Designing a nanobody against a Nocardia DUF3168 protein

The target is a DUF3168 domain-containing protein from Nocardia, possibly just one domain of it. The site comprises a helical face, a short neighboring strand with the loop leading into it, and a second loop from later in the chain.

Target sequence: MPELVEFPAVETVVVAYLTARLAARGDPARIATAVPDPRPSRLVRVTAAGGGNDRLVLAARMVIVECWDTREPAAVELAELAHAILLAAARDPAEPRFRAVTTVGAPVNHEDPDTRCPRYQFTVSVDLRGTLFQPGPTAPEAPL

Starting nanobody: EVQLVESGGGLVQAGGSLRLSCVASGITLGDNPLAWYRQPPGNERDWVATIVEDVTIYADSVKGRFTVSRDNAKNTLYLQMNSLEPEDTATYYCWDNVNQIWGQGTLVTVSS

All structures and binding effects here are computed predictions, not measurements. Residues are numbered sequentially along each chain, not by an antibody scheme. Every substitution is in the nanobody, and each candidate is compared with the reference, the best design so far, beginning with the starting one.

What happens with leucine in place of Val55, asparagine in place of Thr56 and tryptophan in place of Tyr58, all in CDR2? Computed binding goes down sharply. In the reference, Val55 packs against the target's Thr12 and Val13, the backbone of Thr56 hydrogen-bonds to its Arg97, and Tyr58 grazes its Ala94. The candidate has no reliable pose, and no single substitution can be blamed.

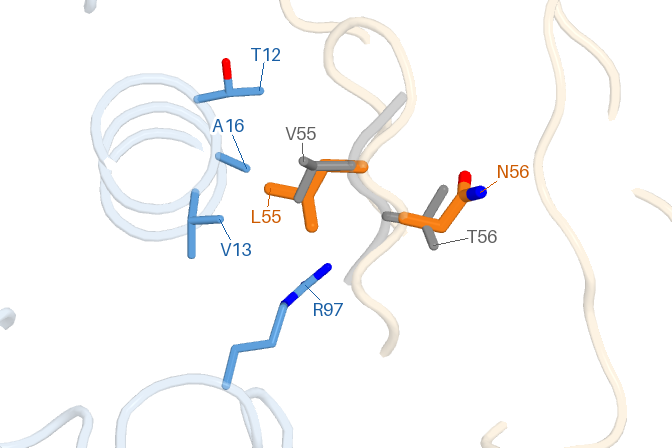
Leu55 and Asn56 overlaid on the starting pose near the target's Thr12, Val13 and Arg97, with old side chains gray, new ones orange and target residues blue. Only one of the repeated predictions is pictured each time, with dashes for its possible hydrogen bonds; some don't hold up in repeat predictions, and the text doesn't count them.

How does valine in place of Thr50, in CDR2, fare? Predicted binding is much stronger. Threonine touches only the target's Thr19, whereas valine also meets Ala16 and Ala20. Exchanging a hydroxyl for a methyl preserves the shape and probably suits this largely nonpolar patch of helix. This candidate becomes the reference.

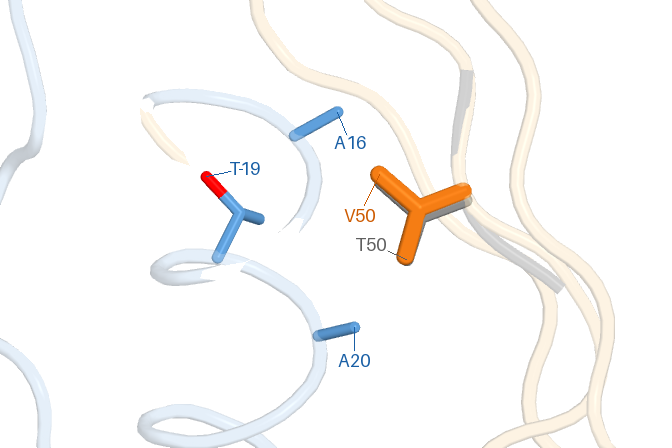
Valine in place of Thr50, with the target's Ala16, Thr19 and Ala20.

What does leucine in place of Val55 do alone? The candidate is predicted to bind more weakly. Leucine keeps valine's contacts with the target's Thr12 and Val13 and adds Arg97, so lost contacts are not the explanation. The shorter side chain may simply fit better, and Val55 stays.

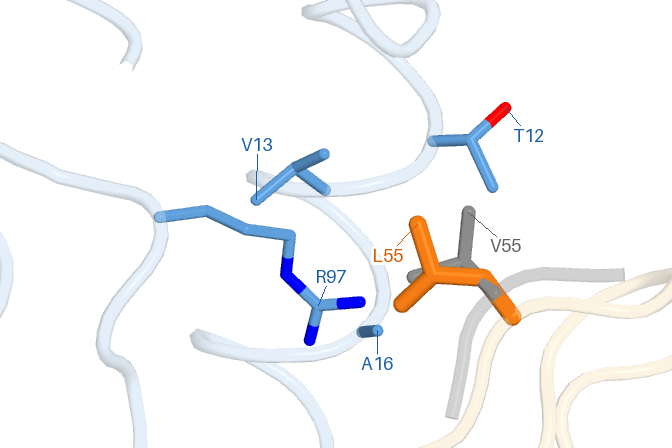
Leucine in place of Val55, with the target's Thr12, Val13 and Arg97.

What about valine in place of Asn97, in CDR3? This is computed to be highly unfavorable. Asparagine hydrogen-bonds to the backbone of the target's Ala29 and Ile31. Valine's side chain cannot form such bonds, which may be why the candidate finds no dependable placement. The reference stands.

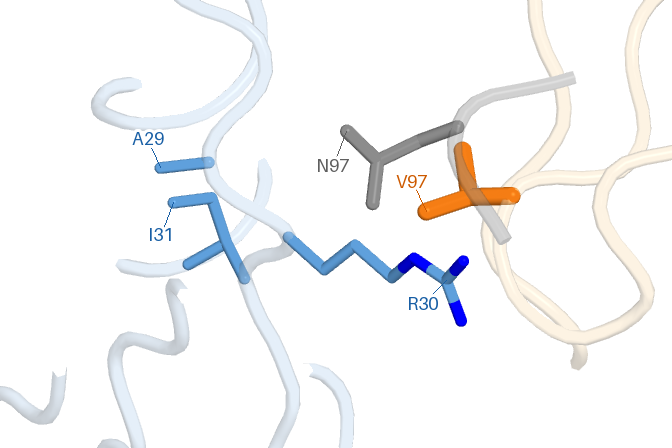
Valine in place of Asn97, with the target's Ala29, Arg30 and Ile31.

In CDR1, what follows from valine in place of Pro33? Computed binding goes down. Proline only brushes the target's Val15, Thr19 and Ile31, while valine packs against Thr19. The target's Arg30 also loses contact with the nanobody's Val98 and gains it with Asn97, suggesting that the branched side chain nudges CDR3. Proline is retained.

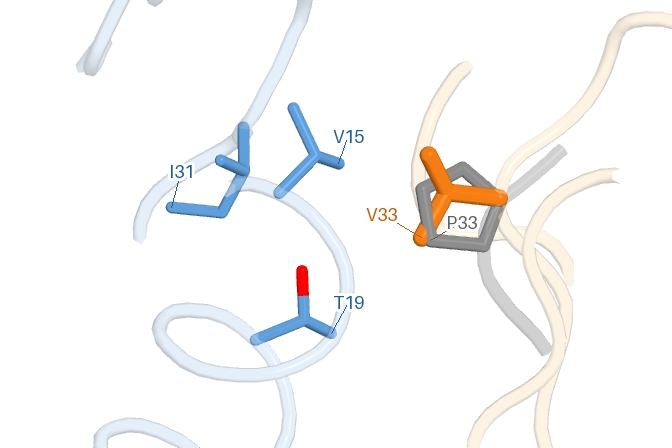
Valine in place of Pro33, with the target's Val15, Thr19 and Ile31.

How does a candidate do with leucine in place of Val55, arginine in place of Tyr58 and serine in place of Asn97? Predicted binding is far weaker, and its pose is uncertain. It includes a leucine already unfavorable alone and removes the asparagine that bonds to the target's Ala29 and Ile31. Both may contribute, and arginine's effect cannot be separated from theirs. None is kept.

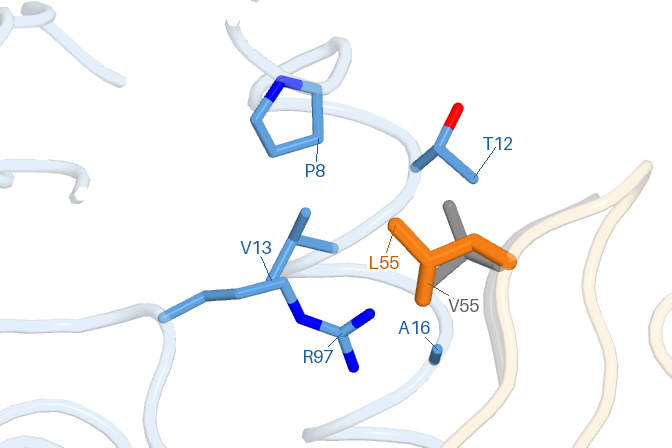
Leucine in place of Val55, with the target's Thr12, Val13 and Arg97 among the residues drawn.

What is the effect of glutamine in place of Pro33? The candidate is predicted to bind much more weakly and is set aside. No trustworthy complex emerges, but a long polar side chain may be hard to accommodate where compact proline skims the target's Val15, Thr19 and Ile31.

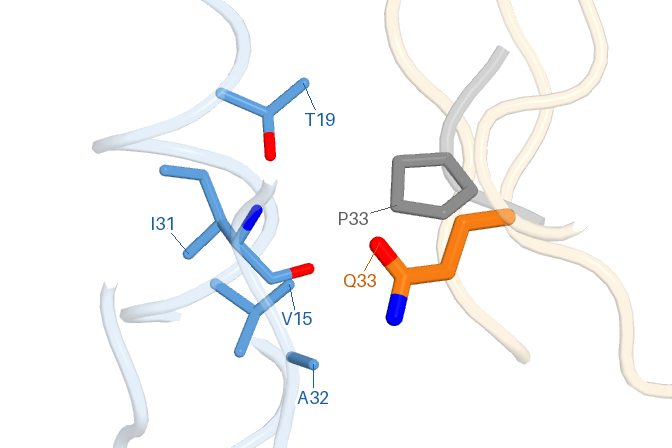
Glutamine in place of Pro33, with the target's Val15, Thr19, Ile31 and Ala32.

Back in CDR3, what comes of glutamine in place of Val98? Computed binding goes up. Valine packs against the target's Arg30, whereas glutamine hydrogen-bonds to it through its own backbone. The nanobody's Pro33 also settles against the target's Val15. Since the new bond does not use the side chain, the benefit may come from a better-seated loop. This is the new reference.

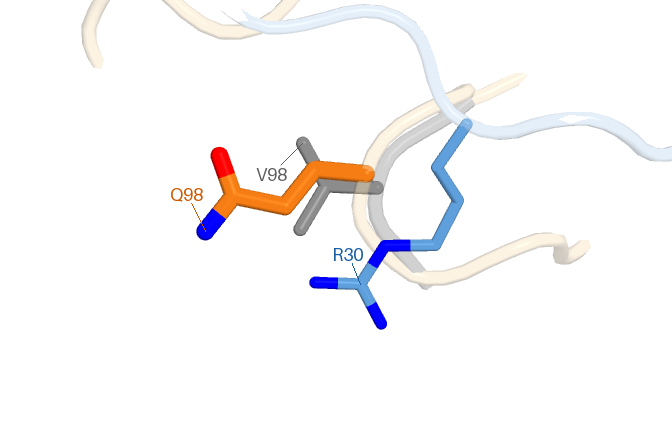
Glutamine in place of Val98, with the target's Arg30.

What does lysine in place of Ile57 do in CDR2? It is computed to be strongly unfavorable, leaving the binding arrangement unresolved. Isoleucine nestles among the target's Ala16, Tyr17, Ala94 and Glu95, between helix and loop. Partly burying a charge there is probably costly, even with a glutamate nearby. Lysine is not adopted.

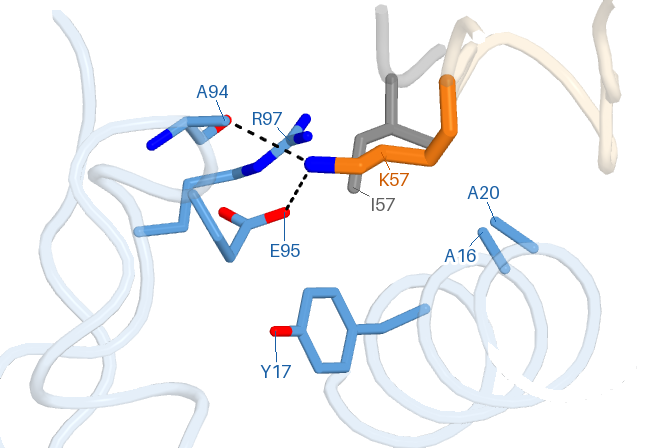
Lysine in place of Ile57, with the target's Ala16, Tyr17, Ala94 and Glu95.

How about isoleucine in place of Trp95, in CDR3? Computed binding goes down steeply, and the candidate cannot be placed with assurance. Tryptophan lies against the target's Thr19 and Ala23. Isoleucine is also hydrophobic but likely too small to cover the same stretch of helix, and the reference is unchanged.

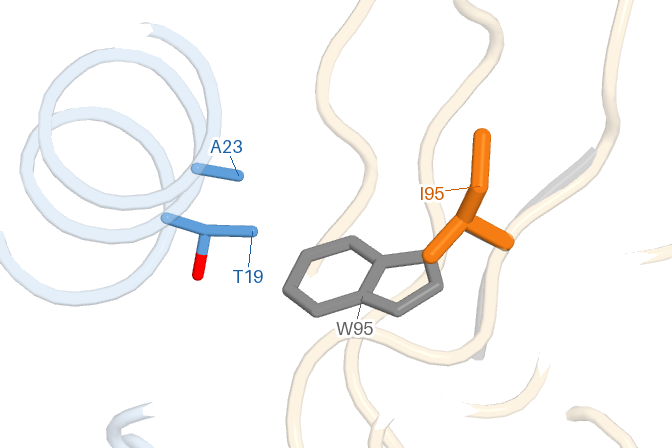
Isoleucine in place of Trp95, overlaid on the reference pose beside the target's Thr19 and Ala23.

What happens with glycine in place of Pro33? Predicted binding is about the same. Proline now packs against the target's Val15 and Thr19, and glycine keeps just a faint touch on Thr19, so that packing appears to be worth little. With nothing gained, proline remains.

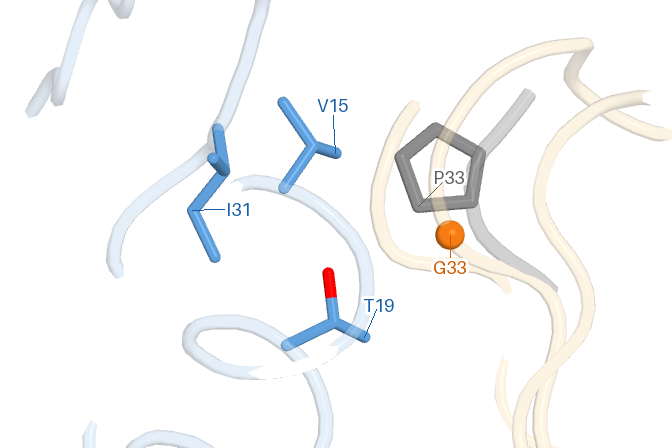
Glycine in place of Pro33, with the target's Val15, Thr19 and Ile31.

What results from leucine in place of Ile57, aspartate in place of Tyr58 and leucine in place of Gln100? The candidate is predicted to bind more tightly. Leu57 keeps the target's Ala16, Tyr17 and Glu95 but leaves Ala94, which Asp58, like tyrosine, only grazes. In CDR3, Leu100 gives up glutamine's packing and backbone hydrogen bond with the target's Pro28 but still leans on Arg30.

Elsewhere, the nanobody's Asp60 and Gln98 gain packing against the target's Ala94 and Arg30, respectively, while its Lys63 loses a hydrogen bond to the target's Pro93. These mixed changes single out no cause, and all three substitutions enter the reference.

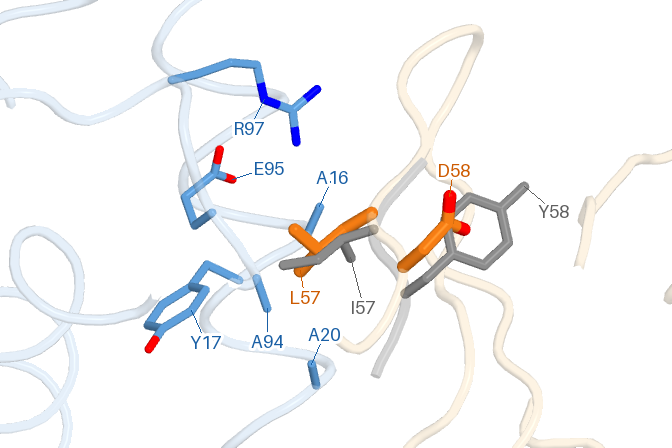
Leucine in place of Ile57 and aspartate in place of Tyr58, with the target's Ala16, Tyr17, Ala94 and Glu95.

What of tryptophan in place of Glu53, phenylalanine in place of Trp95 and tyrosine in place of Gln98? Together they are computed to be very unfavorable and yield no convincing pose. The original residues contact the target's Thr12, Ala23 and Arg30, respectively. Shrinking Trp95 is a suspect, given the isoleucine result, but either added ring could also interfere. All are dropped.

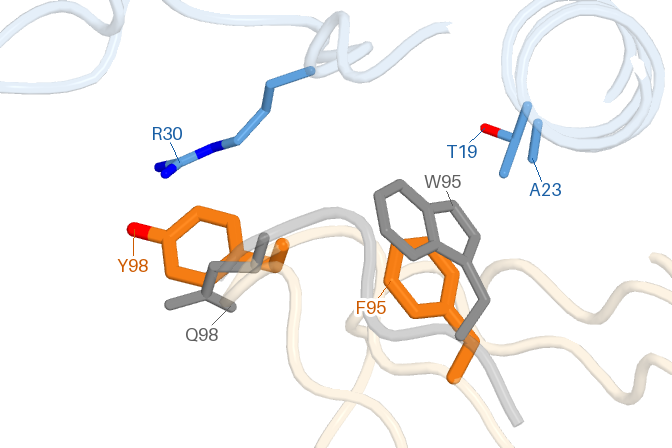
Tyrosine in place of Gln98 and phenylalanine in place of Trp95, with the target's Thr19, Ala23 and Arg30.

What does tyrosine in place of Asp58, a reversion, do? Computed binding is essentially unchanged. Either residue scarcely reaches the target's Ala94. The nanobody's Lys63 regains its bond to the target's Pro93, while Leu57 and Asp60 lose the target's Ala16 and Ala94, respectively. Asp58 stays, though the earlier gain probably comes from one or both leucines.

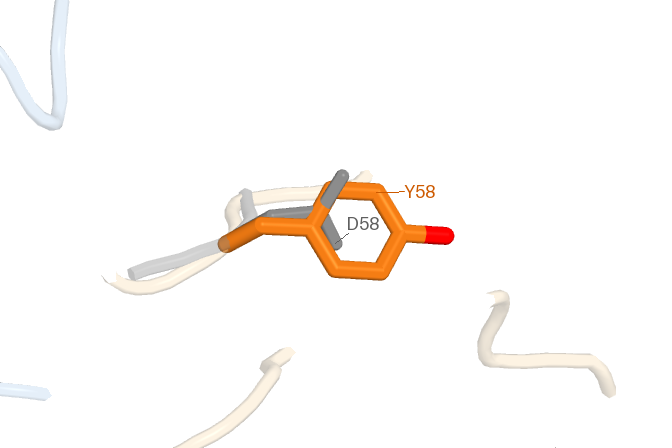
Tyrosine in place of Asp58, with no target residue close enough to draw.

How does glutamate in place of Gln98 compare? Predicted binding holds steady. Glutamate keeps the backbone bond and packing with the target's Arg30 and adds a salt bridge, but Leu57 and Asp60 lose the same contacts as in the reversion. Those losses, or the cost of stripping water from the charges, may offset the bridge. Gln98 is kept.

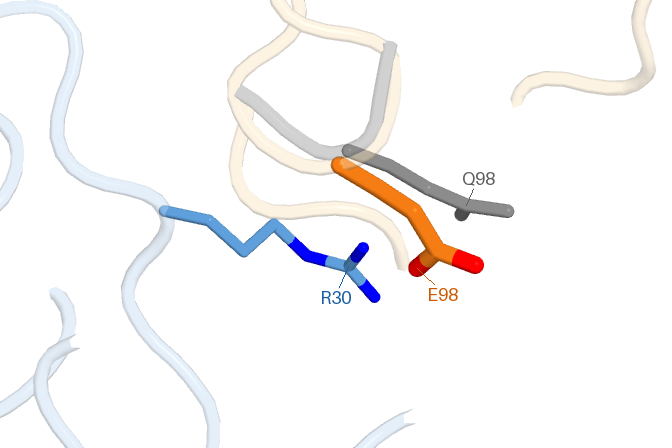
Glutamate in place of Gln98, with the target's Arg30.

And asparagine in place of Asp58? This is computed to be roughly neutral, so the reference stands. Asparagine likewise just skims the target's Ala94, and neighboring contacts shift as they do with tyrosine. The position seems too peripheral for this charge to matter.

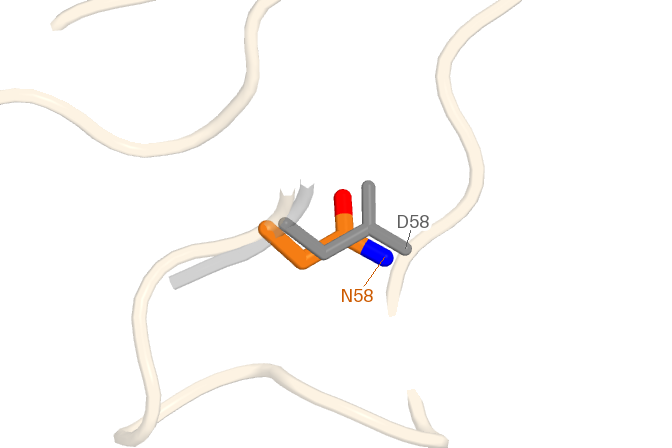
Asparagine in place of Asp58, with no target residue within drawing range.

What follows from isoleucine in place of Pro33? Predicted binding is weaker. Isoleucine keeps the target's Val15 and Thr19 and adds Ile31, which the nanobody's Asn97 now packs against too, but Val55 loses the target's Val13. Since valine and glutamine also hurt while glycine does not, extra bulk here probably disturbs how the nanobody sits. Proline stays.

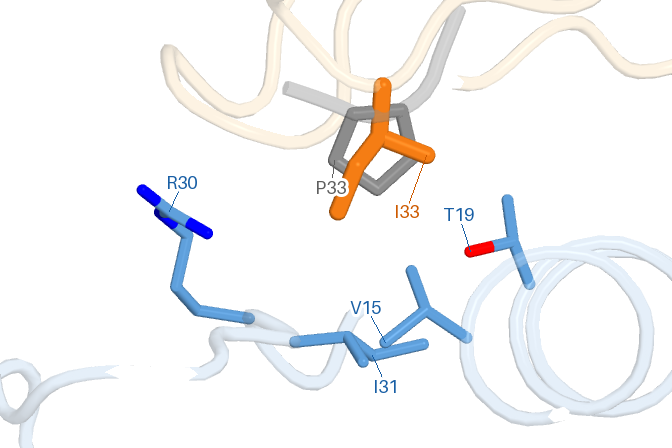
Isoleucine in place of Pro33, with the target's Val15, Thr19, Arg30 and Ile31.

The best design overall carries Val50, Leu57, Asp58, Gln98 and Leu100. It is predicted to bind much more tightly than the starting nanobody, with a confidently modelled interface.

Final nanobody: EVQLVESGGGLVQAGGSLRLSCVASGITLGDNPLAWYRQPPGNERDWVAVIVEDVTLDADSVKGRFTVSRDNAKNTLYLQMNSLEPEDTATYYCWDNQNLIWGQGTLVTVSS

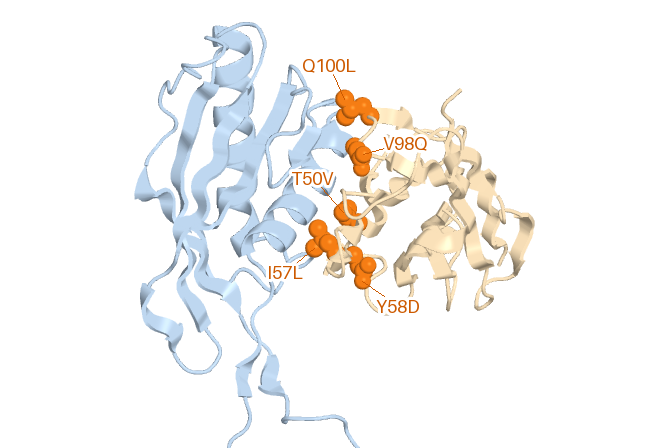
The final complex, with the target pale blue, the nanobody pale orange and the side chains that differ from the start as orange spheres.

Against the target's helix, the predictions favor well-fitted nonpolar side chains: valine at nanobody position 50, valine over leucine at 55, isoleucine or leucine at 57, and tryptophan at 95. The nanobody's Val52 and framework Tyr37 and Trp47 also lie on this helix, though they are untested. Along the target's strand, the predictions favor Asn97 for its bonds to the target backbone and glutamine or glutamate at 98 beside the target's Arg30. Leucine at 100 is compatible, though never tested alone.

Position 58 accepts tyrosine, aspartate or asparagine, while 33 does best with proline or glycine. The changes to avoid are added bulk at 33, lysine at 57, a smaller side chain at 95 and loss of the amide at 97. Extra contacts, even a salt bridge, do not by themselves make predicted binding stronger.